# Side-chain requirements of an antibody Fv directed at a YcfA family protein

The surface covered by this antibody Fv belongs to a YcfA family protein from Pseudomonadota. It consists of neighbouring β-strands, which expose arginines among hydrophobic and polar side chains, and an adjoining histidine-rich loop. All structures and outcomes described here are computed rather than measured, with the effect of each mutation inferred from a predicted complex.

Target: MYRVYKRYMNSADLIRELKKAGWMEVRSRGSHHIFRHPDHGHSVTVPHPKKGLGKGLVAAIRKQAGLK

Starting Fv: VH: QVQLQESGPGLVKPSQTLSLTCSFSGFSLSTYMTGVGWIRQPSGKGLEWLAHIEDEDGKEYNPSLKSRLTISKDTSKNQVSLKITSVTAADTAVYFCARLDEVKARFDSWGQGTLVTVSS VL: DIQMTQSTSSLSASVGDRVTITCRASQSIKKQLNWYQQKPGKAVKLLIYWASFLQSGVPSRFSGSGSGTDYTLTISSLQQEDFATYFCQQTYSSAPTFGQGTKLEIK

Folding the sequences together gives this model.
């Protein structure tokens, strides 16, 4: 019997993805790191540091950032 | 629908502390990346940002006024307050409060303003 | 502090004109620039945020553009209700500062 494992992304990997796409950290508030991009008209927030971000949160952050 | 309303003393004597309250509805300061800011306008002059406070108690103050400003909130009452100490005639202005949307970096809803006159 | 400069304090125009108002920042603000409209006795109204995004409920004759330090607000066909004072504001820094305003008057 196979177990279904949730896939996690650590926050550092997600932040690297954001930076590669041109997002820059503008400030942090405790564990909340706030990113902005000139062409997107909104901020994106990543909890950091976190070993594993939930699949739903990662998908939402990627969508906000215009990532696949 | 978002509404904000300022209340203040109308008239304040020099050297006293000016106290202002912003009462709002249609949003909450418990909402992610939401804040309330204070902006003033002396008669015939431009807009001057004074301070803002946000949902996780972050505060920012105009650096030129910082020693005289205190901003606070009461999330359960939907209120934000501003105090300005040691007032002079230069503090005579219309005072506005406005909702800060930190996600989109904008002040997207403003009160009508309240006039405060500093006079002996 | 980031200083915002609106080089024109007053501008005269007629209904139907295309009007452009300019704003310059003392350093790059990465398009984090808003435009506001103020009429006497009225609440200030947000028109444009993030240089070019139209606020909900604002007529499409208003548009914004710019990058780096130089930004513009354009009204494509001026209406009677558009005579007002216009302010730019940067929200790039933690101290969001305003320009001094441009008053748009009837010619």
């Amino acid at each position: 019997m196979y177990r279904v494992y949730k896939r996690y992304m650590n926050s550092a990997d997600l932040i690297r993805e954001l930076k590669k796409a041109g997002w820059m950290e503008v400030r942090s508030r405790g564990s909340h790191h706030i990113f902005r991009h000139p062409d997107h008209g909104h901020s994106v927030t990543v909890p950091h540091p976190k070993k594993g971000l939930g699949k739903g949160l990662v998908a939402a952050i990627r969508k906000q950032a215009g990532l696949k | 629908q978002v509404q904000l309303q300022e209340s203040g003393p109308g008239l304040v004597k020099p050297s006293q502390t000016l106290s202002l309250t912003c009462s709002f509805s249609g949003f909450s300061l418990s909402t992610y990346m939401t804040g309330v800011g204070w902006i003033r306008q002396p008669s015939g002059k431009g807009l001057e940002w004074l301070a803002h406070i946000e949902d996780e108690d972050g505060k920012e103050y105009n650096p030129s006024l910082k020693s005289r400003l205190t901003i606070s909130k009461d999330t359960s009452k939907n209120q934000v307050s501003l105090k300005i100490t040691s007032v002079t005639a230069a503090d005579t202005a219309v005072y506005f409060c406005a909702r800060l949307d930190e996600v989109k970096a904008r002040f997207d809803s403003w009160g009508q303003g309240t006039l405060v006159t500093v006079s002996s | 502090d980031i200083q915002m400069t609106q080089s024109t304090s007053s501008l005269s125009a007629s209904v139907g004109d295309r009007v452009t108002i300019t704003c310059r920042a003392s350093q790059s603000i990465k398009k984090q620039l808003n435009w506001y409209q103020q009429k006497p006795g009225k609440a200030v109204k947000l028109l444009i945020y993030w240089a070019s995004f139209l606020q909900s409920g604002v007529p499409s004759r208003f548009s914004g553009s710019g990058s780096g330090t130089d930004y513009t607000l354009t009204i494509s066909s001026l209406q009677q209700e558009d005579f007002a004072t216009y302010f730019c504001q940067q929200t790039y820094s933690s101290a969001p500062t305003f320009g001094q305003g441009t008053k748009l008057e009837i010619k």

Numbering is sequential along each chain and follows no antibody scheme. Binder residues are prefixed VH or VL, and unprefixed residues belong to the target.

In the starting complex, VH Y32 hydrogen-bonds to T45, VH M33 lies against I34, VH E54 pairs with R29, and VH E102 pairs with R27 and R29. VL covers R36 and much of the loop running from H37 to S43. Each mutant is built on the best design so far, the current lead, and compared with it.

## 1. VH E60→F, VL Q32→F and VL S94→L

Carrying VH E60→F, VL Q32→F and VL S94→L, the Fv is predicted to be a stronger binder than the starting design. In CDR-L1, VL Q32 hydrogen-bonds to R36, whereas phenylalanine spreads across M24, R36, H37 and P38. VH F60 in CDR-H2 and VL L94 in CDR-L3 both settle against R27, where their predecessors make no lasting contact. Nearby, VH E54 switches its salt bridge from R29 to R27, and VH E56 engages R29.

Added nonpolar packing plausibly explains the gain, although no single mutation can be credited. This mutant becomes the current lead.

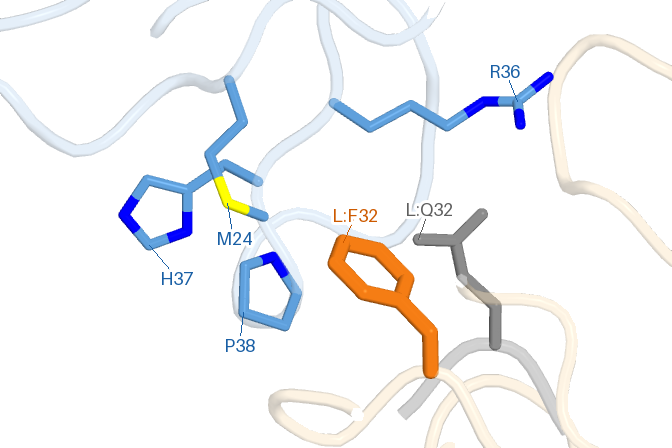
VL Q32→F is shown with the old side chain in gray, the new one in orange, and target M24, R36, H37 and P38 in blue. Only one of the repeated predictions is pictured each time, with dashes for its possible hydrogen bonds; the text goes by what most predictions agree on, which may be fewer bonds.

## 2. VH D55→R

VH D55→R seems to hurt predicted binding severely. In the current lead, this CDR-H2 aspartate forms a salt bridge with R29, but the mutant cannot be placed reliably on the target. Reversing the charge presumably turns an attraction into a repulsion, and the aspartate stays.

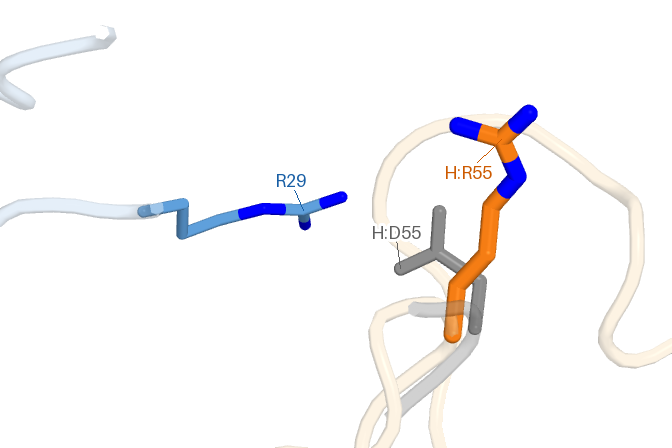
VH D55→R is laid onto the earlier design's pose beside target R29.

## 3. VH E54→D, VH E56→Q and VL W50→T

Following VH E54→D, VH E56→Q and VL W50→T, the target is expected to be bound far worse than by the current lead. The mutations shorten the CDR-H2 acid paired with R27, neutralize one paired with R29, and remove a CDR-L2 indole that covers R36, H37, P38, G41 and H42. No dependable arrangement emerges for the mutant. Any of these changes could be responsible, and none is retained.

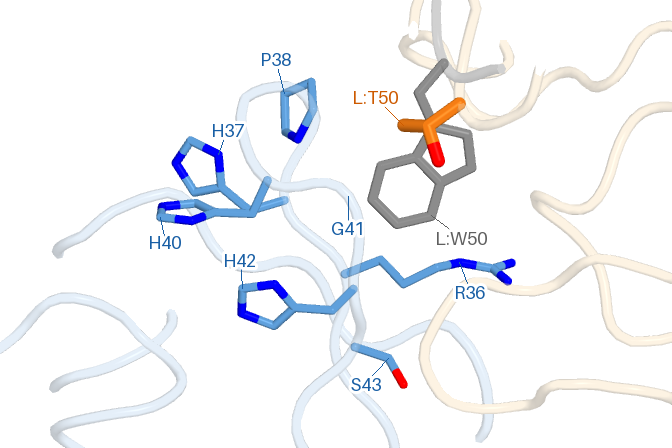
VL W50→T is shown with target R36, H37, P38 and H40 to S43.

## 4. VH K104→T

For VH K104→T, the computed verdict is a large destabilization of binding. This CDR-H3 lysine only grazes G41 and H42, and the mutant's position on the target is uncertain, so the contacts do not explain the loss. The lysine, which may help shape its own loop, is kept.

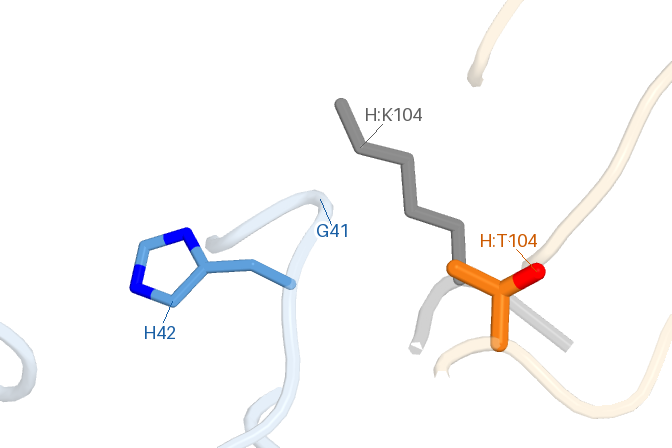
VH K104→T is shown near target G41 and H42.

## 5. VH Y32→F, VH M33→L and VL F32→A

VH Y32→F, VH M33→L and VL F32→A, when placed in the current lead, shift modelled binding very unfavorably. CDR-H1 loses the hydroxyl that bonds to T45, and its flexible methionine, resting on R29 and I34, becomes a branched residue. CDR-L1 loses the ring spanning M24 and R36 to P38. The mutant has no trustworthy binding geometry, and the damage cannot be apportioned among its mutations. All are dropped.

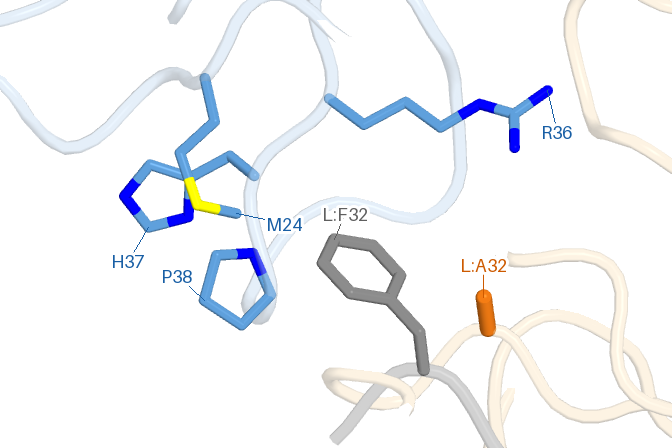
VL F32→A is shown with target M24, R36, H37 and P38.

## 6. VL F32→H

Grafting VL F32→H onto the current lead greatly loosens its predicted grip on the target. Phenylalanine contacts M24, R36, H37 and P38, whereas the histidine mutant finds no convincing placement. Imidazole is smaller and more polar than a phenyl ring, and probably suits the methionine and proline surfaces poorly. Aromaticity alone appears insufficient, and phenylalanine remains.

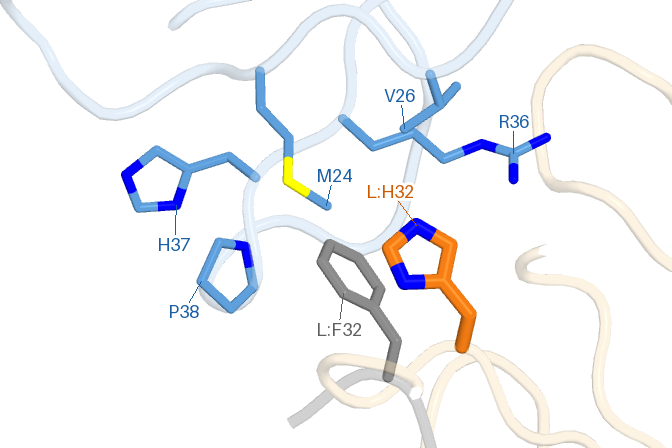
VL F32→H is shown with target M24, V26, R36, H37 and P38.

## 7. VH E54→Y

With VH E54→Y, the Fv is expected to be a much weaker binder than the current lead. The glutamate pairs with R27 and lies against R29, while the contacts of tyrosine cannot be assigned with confidence. A bulky neutral ring removes the charge and may also crowd the arginines. The mutation is discarded.

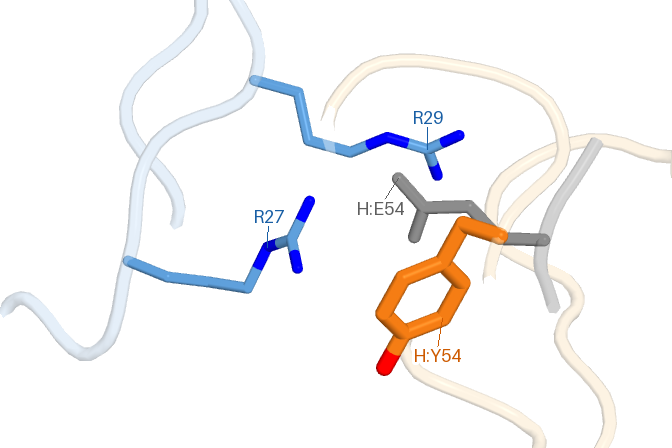
VH E54→Y is shown with target R27 and R29.

## 8. VH E56→D

VH E56→D seems to help binding in the prediction. Aspartate preserves both the packing and the salt bridge that glutamate makes with R29. Elsewhere, VH E54 regains a salt bridge to R29, and VH V103 loses contact with H42. The shorter, less flexible acid may hold its charge in a better position, though the contacts alone do not establish this. This mutant becomes the current lead.

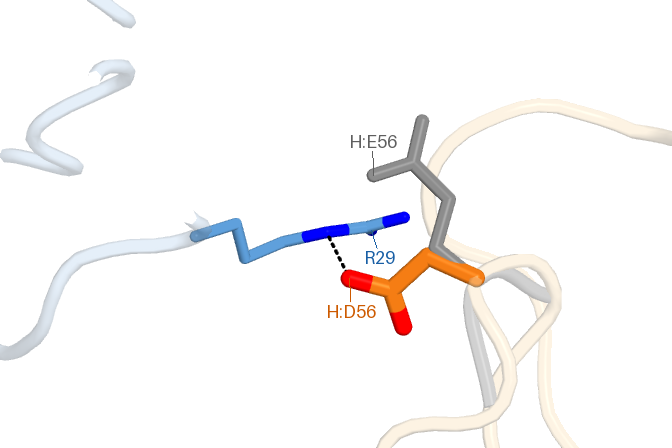
VH E56→D is shown beside target R29.

## 9. VH V103→D

After VH V103→D, the target is predicted to be bound better than by the current lead. This CDR-H3 valine hydrogen-bonds to S43 only through its main chain. Aspartate keeps those bonds and also reaches the S43 backbone with its side chain, which valine cannot do. That added bond is the likely source of the gain, which comes even though VH E54 loses its salt bridge to R29. The mutation is carried forward.

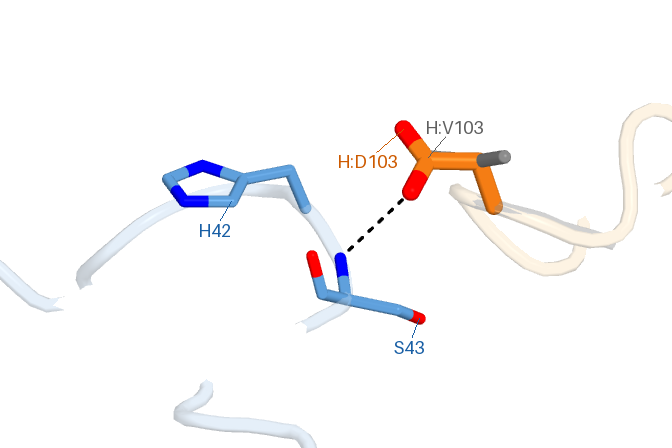
VH V103→D is shown with target H42 and S43.

## 10. VH D56→R

The mutation VH D56→R is computed to destabilize binding. Arginine still lies against R29, but the salt bridge gives way to a close approach of positive charges. Since packing persists, electrostatics is the probable cause, and renewed pairing of VH E54 with R29 does not compensate. Aspartate is retained.

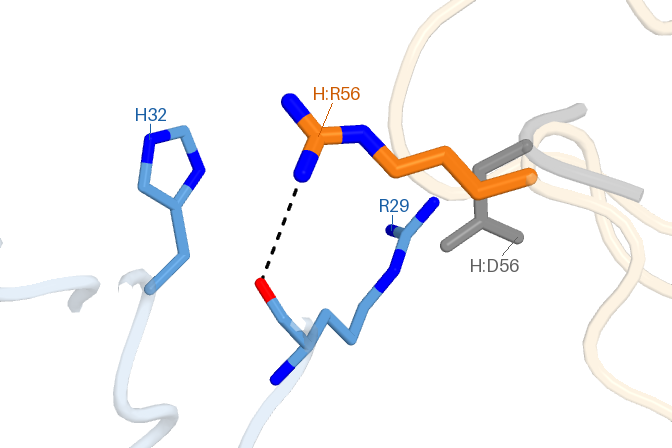
VH D56→R is shown with target R29 and H32.

## 11. VH Y32→F, VH F60→Y and VL F32→Y

Placed together in the current lead, VH Y32→F, VH F60→Y and VL F32→Y shift predicted binding sharply for the worse. Each adds or removes only a hydroxyl. VH F32 loses the hydrogen bond to T45 and merely brushes R29, H32 and T45. VH Y60 exchanges packing against R27 for a hydrogen bond, and VL Y32 keeps R36 and P38 but loses M24. The individual effects cannot be separated, and the current lead stands.

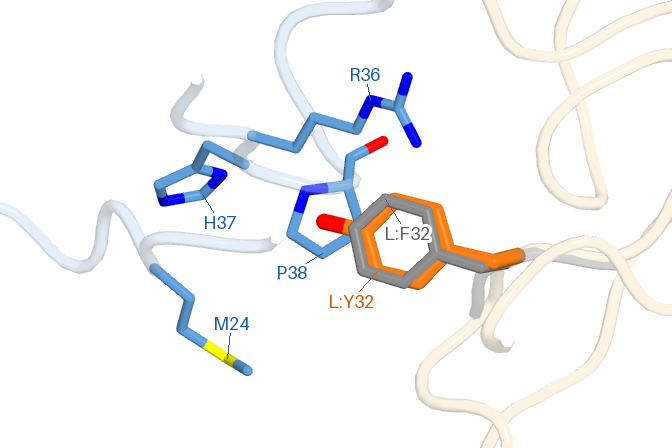
VL F32→Y is shown with target M24, R36, H37 and P38.

## 12. VL Y49→T

Introducing VL Y49→T greatly weakens the current lead's modelled hold on the target. This framework tyrosine rests on G41, whereas threonine makes no persistent contact, and neighbouring VL W50 loses H37. Glycine leaves its backbone open to a flat ring, so the tyrosine may both cover the target loop and brace the tryptophan. It is kept.

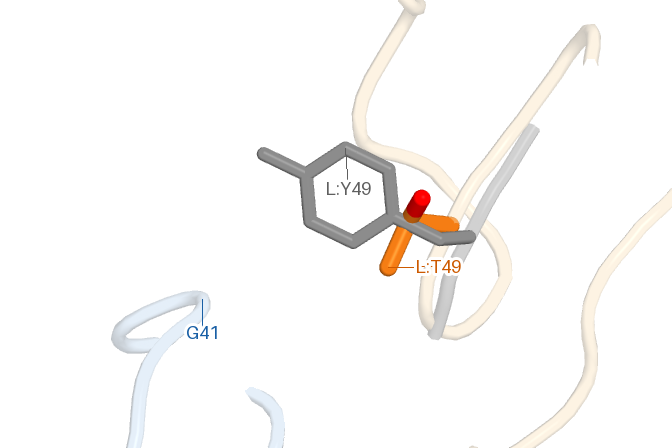
VL Y49→T is shown beside target G41.

## 13. VH E102→D

Carrying VH E102→D, the Fv is predicted to bind about as well as the current lead. The shorter CDR-H3 acid keeps the salt bridge to R27 and the main-chain hydrogen bond to R36. It also forms a salt bridge with R36, and VH E54 again pairs with R29, yet these additions bring no evident benefit. Either acid appears adequate, and glutamate stays.

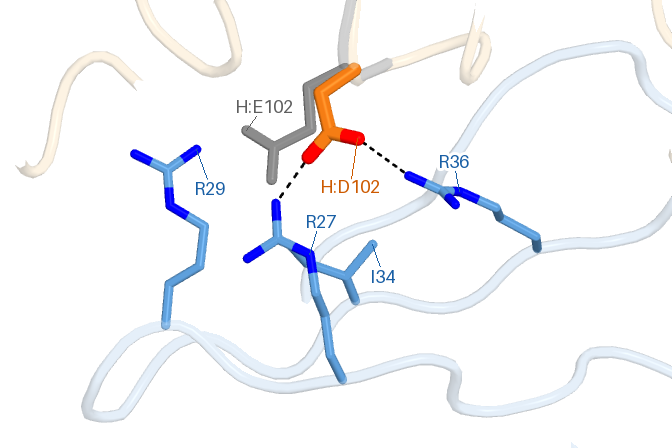
VH E102→D is shown with target R27, R29, I34 and R36.

## 14. VL K30→Y, VL Y92→V and VL L94→F

The combination of VL K30→Y, VL Y92→V and VL L94→F seems to hurt computed binding. In CDR-L1, VL Y30 contacts M24 as the lysine does, while VL F32 shifts from M24 to H37. In CDR-L3, neither residue at VL 92 engages the target steadily, and VL F94 lacks the leucine's contact with R27. Disturbed packing at M24 or R27 could account for the decline, but no mutation is isolated, and none is adopted.

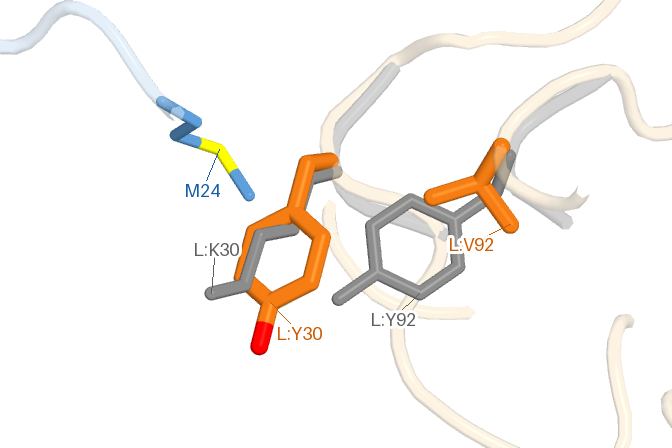
VL K30→Y and VL Y92→V are shown with target M24.

## 15. VL F32→L

Following VL F32→L, the target is expected to be bound worse than by the current lead. Phenylalanine covers M24, R36 and P38, whereas leucine only skims M24. Hydrophobicity alone thus seems insufficient without the breadth of the ring, and phenylalanine is retained.

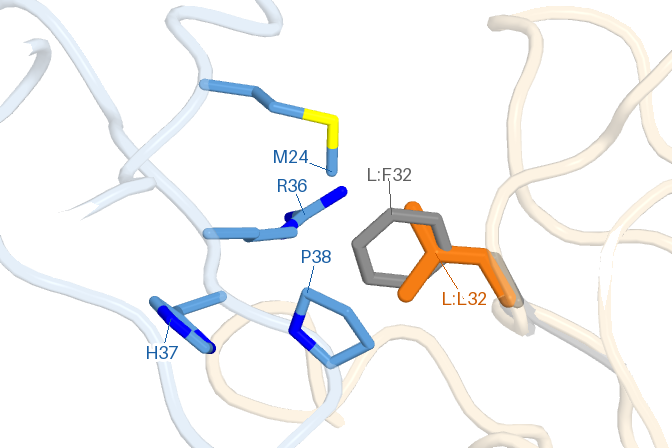
VL F32→L is shown with target M24, R36, H37 and P38.

## The final design and the preferences of the target

Mutant 9 is the best design overall, carrying VH E56→D, VH E60→F, VH V103→D, VL Q32→F and VL S94→L. It is predicted to bind far better than the starting Fv, and its interface is modelled with moderate confidence.

Final Fv: VH: QVQLQESGPGLVKPSQTLSLTCSFSGFSLSTYMTGVGWIRQPSGKGLEWLAHIEDDDGKFYNPSLKSRLTISKDTSKNQVSLKITSVTAADTAVYFCARLDEDKARFDSWGQGTLVTVSS VL: DIQMTQSTSSLSASVGDRVTITCRASQSIKKFLNWYQQKPGKAVKLLIYWASFLQSGVPSRFSGSGSGTDYTLTISSLQQEDFATYFCQQTYSLAPTFGQGTKLEIK

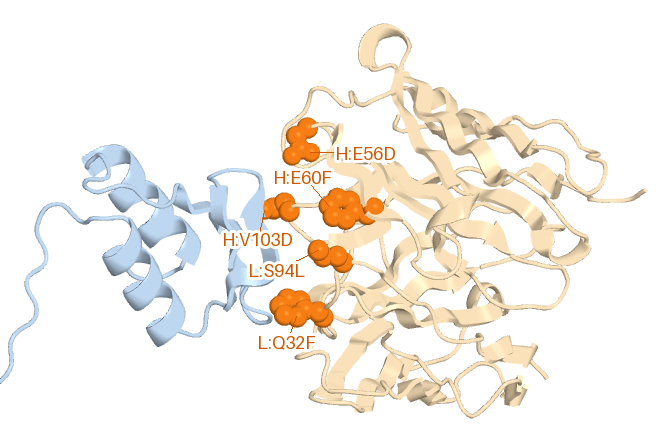
The final complex is shown with the target in pale blue, the binder in pale orange, and side chains that differ from the start as orange spheres.

Around R27 and R29, the predictions favor acids: glutamate at VH 54, aspartate at VH 55 and VH 56, and either at VH 102. Nonpolar VH F60 and VL L94 also contact R27, although their separate contributions are unresolved, as are those of VH Y32 at T45 and VH M33 at I34.

Over M24, R36 and the adjoining loop, the predictions favor broad rings, with phenylalanine at VL 32 and tyrosine at VL 49. VL W50 covers much of this loop but is never varied alone. In CDR-H3, aspartate at VH 103 suits the S43 backbone, and lysine at VH 104 is worth preserving despite its slight contact. The changes to avoid, on these predictions, are positive charges facing R29, a bulky neutral residue at VH 54, and smaller or more polar replacements for the rings that cover the loop.